The binder covers a patch of strands and loops on a carboxypeptidase regulatory-like domain-containing protein from Marinilabiliaceae. The patch mixes aromatic and aliphatic side chains with charged ones, many of them acidic.

The target sequence: MRNTLTLLAYILLISLYSCEKEAGEGGMATIRGKVIIEDYNFDFTILRDTYPAQAYDVYIIYGKDEFYSDKIETSYDGYYEFNYLREGDYKIFAYSKDKTLDYNETSERIAIIKEVSITSKKQTVQVEDIIVAK

The starting design, a helical minibinder of 93 residues: SLLDKENKNKEDLEEIFKTVFKMMKTIKELPPEAMQDKKVIALFKEVIRLKKEFKKNGSLSKEDQKKLVKSYKEVEPILKELEERYKEWKKRQ

Structure prediction before any mutation:
């Protein structure tokens, strides 16, 4: 009897901690920003142009998750917005070609990651521009 | 197995490189923060160095072939464990 009540109380306490506010959908906050393309020649020695990234995939990671939970595309003018977020920590990323590869293998990409914190329920956070190589 | 083959020809090495680069691509992209781990970075740089030697010479020394096999065997469990974590994470979503 006593051991079962103690176990039930412990389980209830764990459940309450699991219900604390954590990063994710279900809030009133917004994260927004812009993606900029740096358009290089084939070996990345010449920057040919810089322009907003149209219809570019942007990903969001909630809290301490290892993997992204959602993905959206930028507008024609390079803007993105993740809405209805709870307070907590987030990572926003987009993929870029990896300019640091010595031999320029095809399909090689690296994530450009921005860390974001939402500290109030109705906050709108403006993220530093994500710069990606094409 | 190809990794255990005593005398690896050029086609054998090309297949090993193709496979290890495919694994490295997934590791870089599936968990975007993998390229913040210094051990992962060092491992990838070693594979890239070996590929440069292979392209330059059309072959690898026996010593470098052993390093390639070692690198392959270090990359493979990183990918397998990553795929298991991803599968478990997906179940909780």
């Amino acid at each position: 009897m006593r051991n079962t009540l103690t176990l039930l109380a412990y389980i209830l306490l764990i459940s309450l901690y699991s219900c604390e506010k954590e990063a994710g959908e279900g809030g009133m906050a917004t994260i927004r920003g812009k993606v900029i393309i740096e358009d290089y020649n084939f070996d990345f020695t010449i920057l040919r142009d810089t322009y907003p990234a149209q219809a570019y995939d942007v990903y969001i990671i909630y809290g301490k998750d290892e993997f992204y939970s959602d993905k959206i595309e930028t507008s024609y003018d390079g803007y993105y917005e993740f809405n209805y977020l709870r307070e907590g920590d987030y990572k926003i990323f987009a993929y870029s070609k990896d300019k640091t590869l010595d031999y320029n293998e095809t399909s090689e990409r690296i994530a450009i990651i921005k860390e974001v914190s939402i500290t109030s329920k109705k906050q709108t956070v403006q993220v530093e521009d994500i710069i990606v190589a094409k | 197995s190809l990794l255990d083959k005593e005398n690896k020809n050029k086609e054998d090495l090309e297949e090993i490189f193709k496979t290890v680069f495919k694994m490295m691509k997934t590791i870089k992209e599936l968990p975007p923060e993998a390229m913040q781990d210094k051990k992962v970075i060092a491992l990838f740089k070693e594979v890239i160095r070996l590929k440069k030697e292979f392209k330059k010479n059309g072959s690898l020394s026996k010593e470098d072939q052993k390093k390639l096999v070692k690198s392959y065997k270090e990359v493979e469990p990183i990918l397998k464990e990553l795929e298991e974590r991803y599968k478990e994470w997906k179940k909780r979503q």

Every structure and every shift in binding described here is computed, not measured. Each step makes one or two replacements in the working design, meaning the best binder so far, and is compared with it.

## Step 1: L82W

Here we examine L82W, which greatly diminishes predicted binding. The binder's L82, in helix 3, rests against the target's F67, as do binder residues L30, Y86 and W89. With tryptophan, the model cannot place the binder reliably. The larger ring may not fit this cluster, so we discard it.

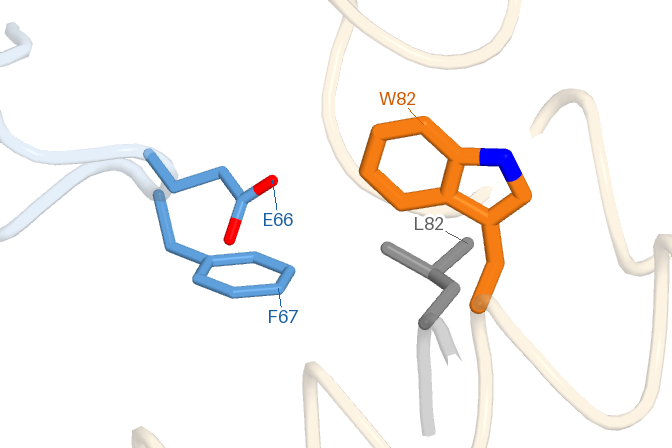
L82W near the target's E66 and F67, with the old side chain gray, the new one orange and target residues blue, as in all close-ups. Each close-up shows one of several predicted models, with close polar atoms joined by dashes; only those that persist from model to model count as bonds in the text.

## Step 2: L30E and W89Y

The prediction for L30E with W89Y is a large loss. Both original residues touch the target's F67, L30 from helix 1 and W89 from helix 3, and W89 also reaches Y68 and S69. The variant has no dependable binding position. A charge beside the phenyl ring or a smaller aromatic could each be responsible.

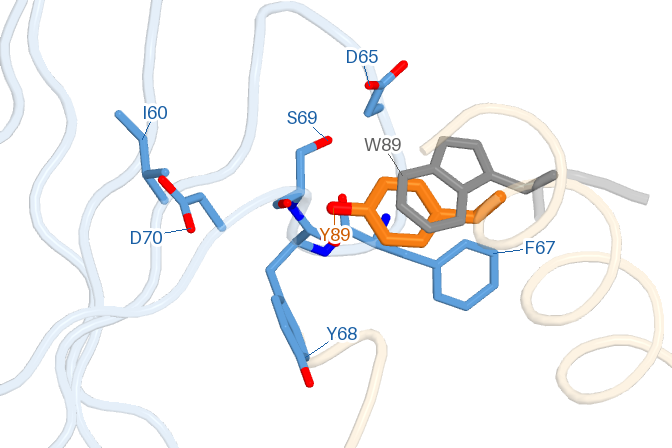
W89Y, laid onto the earlier design's pose, with the target's F67, Y68 and S69.

## Step 3: L82E

The L82E variant seems, in the model, to bind far less strongly than the working design. The binder sits differently, and glutamate finds no lasting contact where leucine met the target's F67. A carboxylate is probably a poor partner for that nonpolar ring.

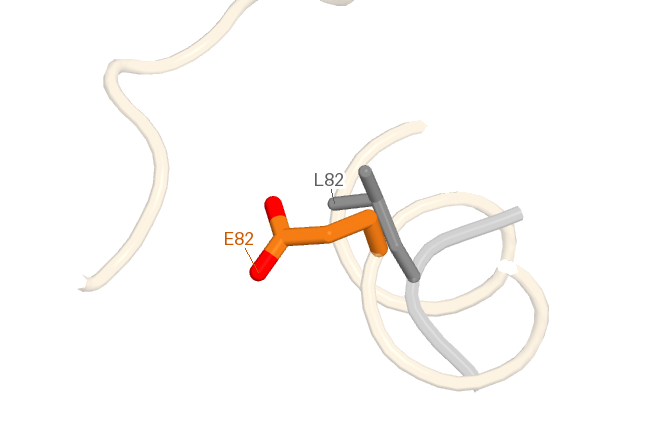
L82E, with the old binder laid onto the new pose and no target residue close enough to draw.

## Step 4: L82K

L82K produces much looser predicted binding. Leucine's contact with the target's F67 gives way to an uncertain complex. Since both charges and a bulky aromatic fare badly here, the position appears to need both leucine's size and its nonpolar character.

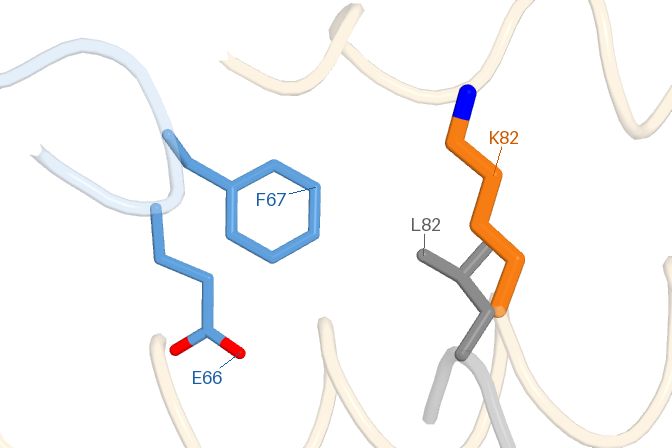
L82K beside the target's E66 and F67.

## Step 5: L82S and Y86F

With L82S and Y86F, the modelled interface is likely far worse. Both helix 3 residues originally lie against the target's F67, and the variant cannot be positioned with confidence. Serine offers little nonpolar surface, but the loss of tyrosine's hydroxyl could also matter.

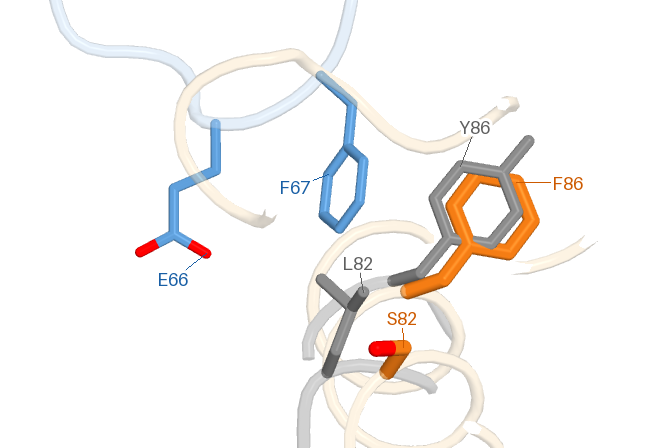
L82S and Y86F with the target's E66 and F67.

## Step 6: E29D and E33R

Consider E29D with E33R, a pair expected to worsen binding. At binder position 29 in helix 1, the shorter aspartate keeps a backbone hydrogen bond to the target's Y95 but loses the packing against it and the salt bridge to R109. In the following loop, arginine gives up E33's salt bridge to the target's K91. The binder's K52 also loses its bridge to the target's D102. These missing charge pairs plausibly explain the decline.

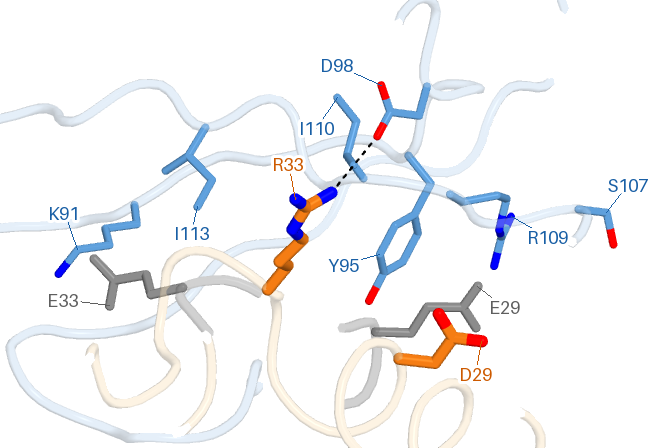
E29D and E33R among target residues including K91, Y95 and R109.

## Step 7: L82R and W89L

Next come L82R and W89L, which sharply reduce predicted binding. Both alter the cluster around the target's F67, adding a charge and removing a broad ring, and no reliable complex emerges. Their effects cannot be separated.

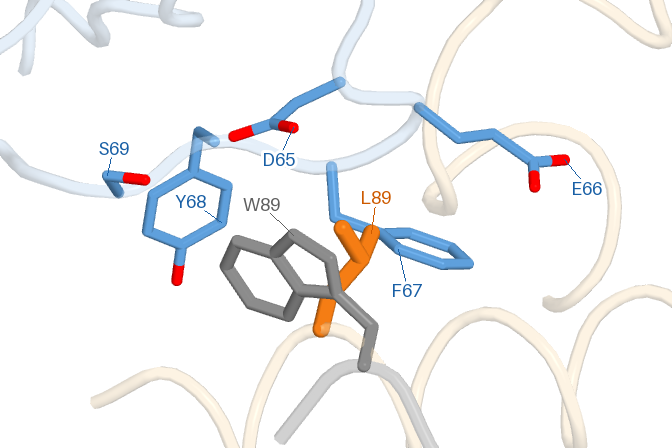
W89L, laid onto the earlier design's pose, near the target's F67, Y68 and S69.

## Step 8: K28R

The computed call for K28R is a gain. Lysine, in helix 1, forms a salt bridge with the target's E108 and a hydrogen bond to the backbone of R109. Arginine instead lies against the target's R109 and I110, while the binder's P31 gains contact with F67. Its broad, flat tip may fit this strand better. K28R joins the working design.

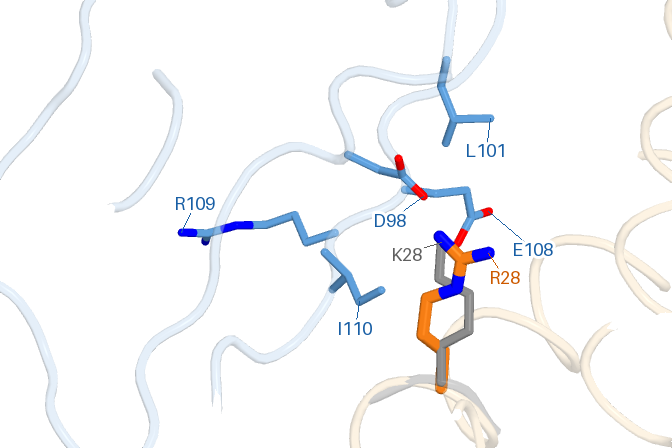
K28R with the target's E108, R109 and I110.

## Step 9: E33P

The E33P variant is predicted to bind much less strongly. Proline loses the salt bridge to the target's K91 and only grazes I61. The binder's E29 and P31 also lose packing against the target's Y95 and E66, respectively. Beyond removing a charge, a third consecutive proline may distort the loop.

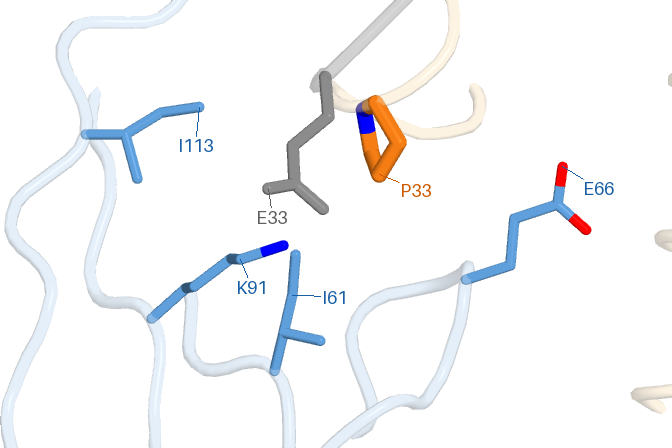
E33P near the target's I61 and K91.

## Step 10: E33A and I48K

Together, E33A and I48K give looser modelled binding. Alanine drops the contact with the target's K91. In helix 2, position 48 trades packing on the target's L101 for a salt bridge with E108. Either replacement could be costly, though all three variants lacking E33 have fallen behind.

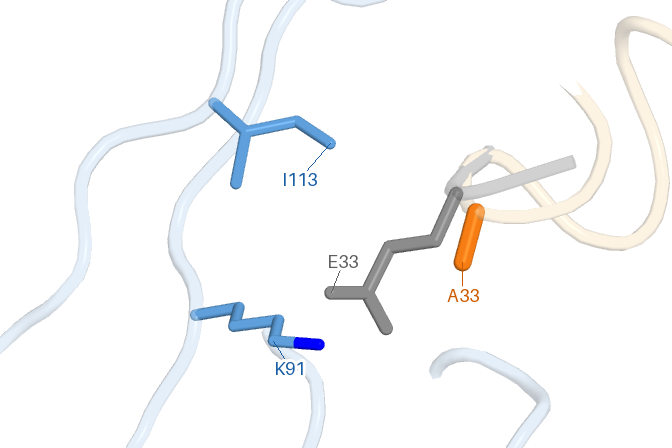
E33A with the target's K91 and I113.

## Step 11: R28K and P32G

For R28K with P32G, the computed interface is likely much poorer. Lysine only brushes the target's R109 and I110, where arginine packed. Glycine loses the loop proline's contacts with the target's I61 and F93, and the binder's L30 leaves F67. Removing a rigid, nonpolar ring may let the loop slip, though P32G is not tested alone.

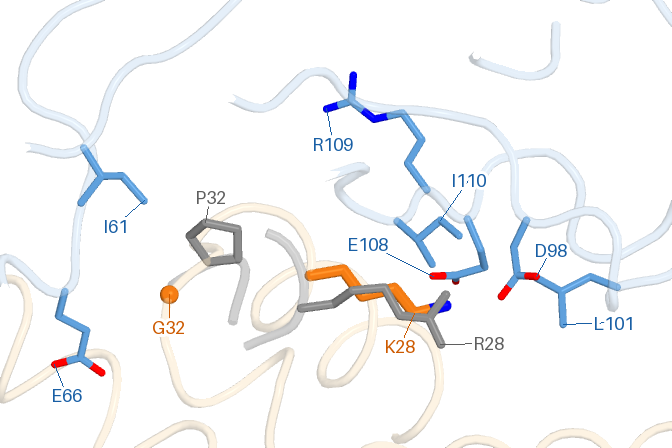
R28K and P32G near the target's I61, E66, R109 and I110.

## Step 12: I41A and E83L

Take I41A with E83L, which the model expects to improve binding. Neither position 41 in helix 2 nor position 83 in helix 3 steadily touches the target, before or after. The binder's R28 gains packing on the target's E108, but the contacts do not really explain the result. Both replacements are carried forward.

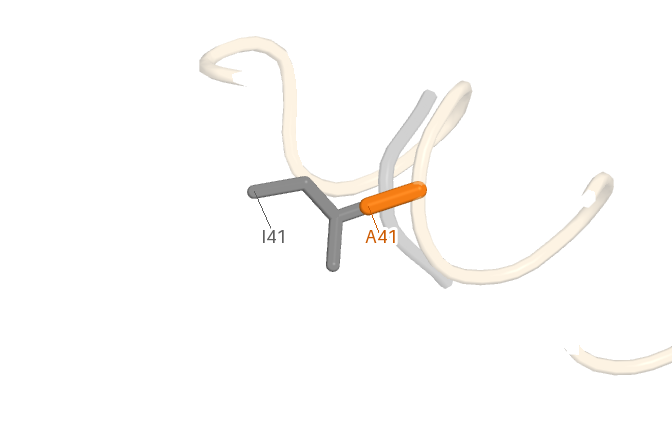
I41A, with no target residue close enough to draw.

## Step 13: R28I and K52E

Here we try R28I with K52E, and predicted binding falls steeply. In the working design, R28 forms a salt bridge with the target's E108, and K52, in helix 2, forms one with D102. The variant has no trustworthy placement. Removing two positive charges and adding a negative one probably suits this acidic stretch poorly.

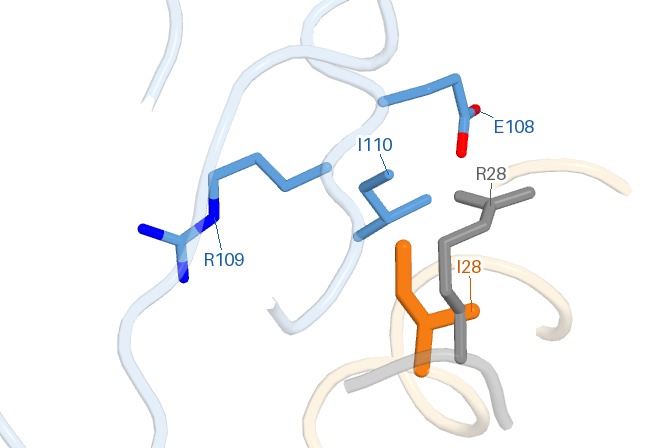
R28I, laid onto the earlier design's pose, with the target's E108, R109 and I110.

## Step 14: K55R

The forecast for K55R is essentially no change in binding. Lysine, in helix 2, just skims the target's Y103, whereas arginine forms salt bridges with D102 and E105 and rests on N104. Meanwhile, the binder's R28 loses its packing on the target's E108, which may offset the new contacts. The working design keeps K55.

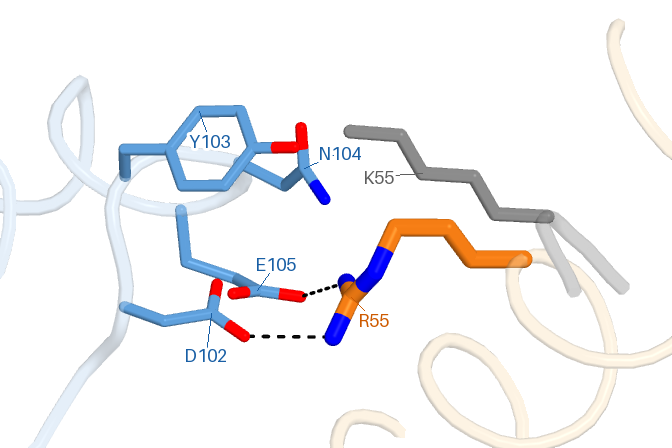
K55R beside the target's D102, Y103, N104 and E105.

## Step 15: K25S and Y86M

The variant with K25S and Y86M appears, by prediction, to bind far less strongly. In helix 1, serine removes a positive charge near the target's R109 and makes only faint contact with S107. Methionine still touches the target's F67, but the binder's L30 no longer does. The cluster may have loosened, although neither replacement can be singled out.

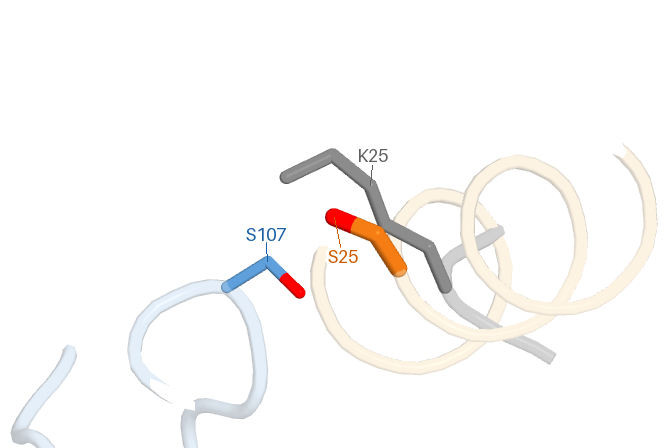
K25S with the target's S107.

## Step 16: R28K and P31S

R28K with P31S yields roughly equivalent predicted binding. Lysine keeps the salt bridge to the target's E108 and makes backbone hydrogen bonds with Y95 and R109. Serine loses the loop proline's packing on the target's E66 and F67, and the binder's E29 loses its bridge to R109. The new hydrogen bonds may compensate, and the working design stays unchanged.

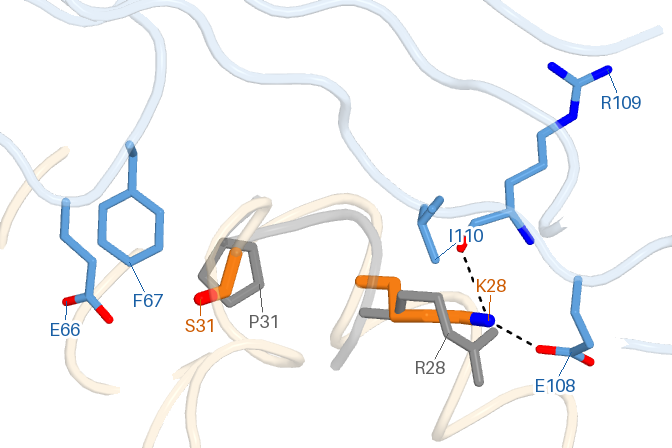
R28K and P31S near the target's E66, F67, E108 and R109.

## Step 17: V40I and I48H

With V40I and I48H, both in helix 2, the predicted interface is likely better. Position 40 has no lasting target contact with either side chain. I48 by now only grazes the target's L101, while histidine packs against it and hydrogen bonds to E108. A polar ring plausibly suits this mixed site, though V40I may share the credit. Both are kept.

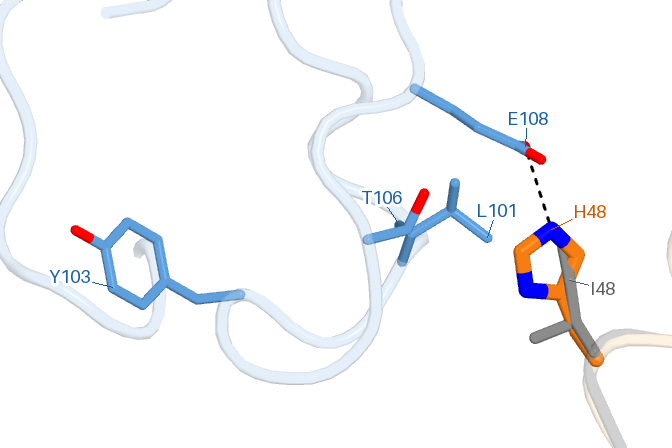
I48H among the target's L101, Y103, T106 and E108.

## What this target wants

The best design carries K28R, V40I, I41A, I48H and E83L. It is predicted to bind far better than the starting design, with a confidently modelled interface.

Its sequence: SLLDKENKNKEDLEEIFKTVFKMMKTIRELPPEAMQDKKIAALFKEVHRLKKEFKKNGSLSKEDQKKLVKSYKEVEPILKELLERYKEWKKRQ

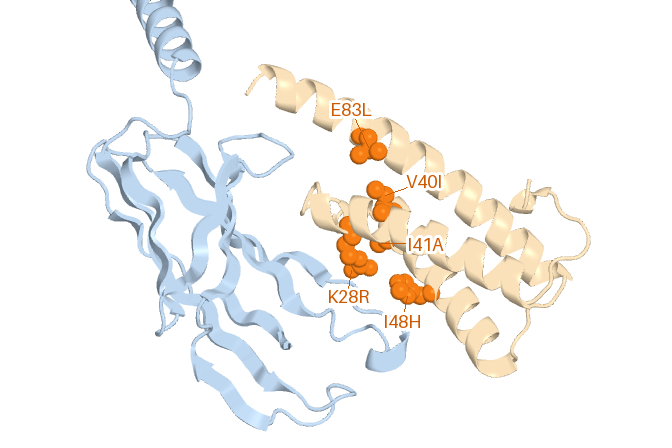
The final complex, with the target pale blue, the binder pale orange and side chains that differ from the start as orange spheres.

The predictions favor a nonpolar and aromatic cradle for the target's F67, built from binder residues L30, L82, Y86 and W89. Leucine at 82 has the clearest support, since tryptophan, glutamate and lysine each fare much worse alone. Nearby, the binder's P32 rests on the target's I61 and F93, while P31 seems more open to change.

Elsewhere, the predictions favor matched charges. Binder glutamates at 29 and 33 meet the target's R109 and K91. Positive residues at binder positions 28 and 52 meet the target's D98, E108 and D102, with arginine preferred to lysine at 28 in the one direct comparison. Histidine at binder position 48 offers both packing and a hydrogen bond, though it arrives as part of a pair.

The predictions argue against charging or resizing the cradle, putting glycine at 32 or proline at 33, and stripping away those charge pairs, though much of this evidence comes from double replacements. Extra salt bridges, as K55R shows, need not improve predicted binding.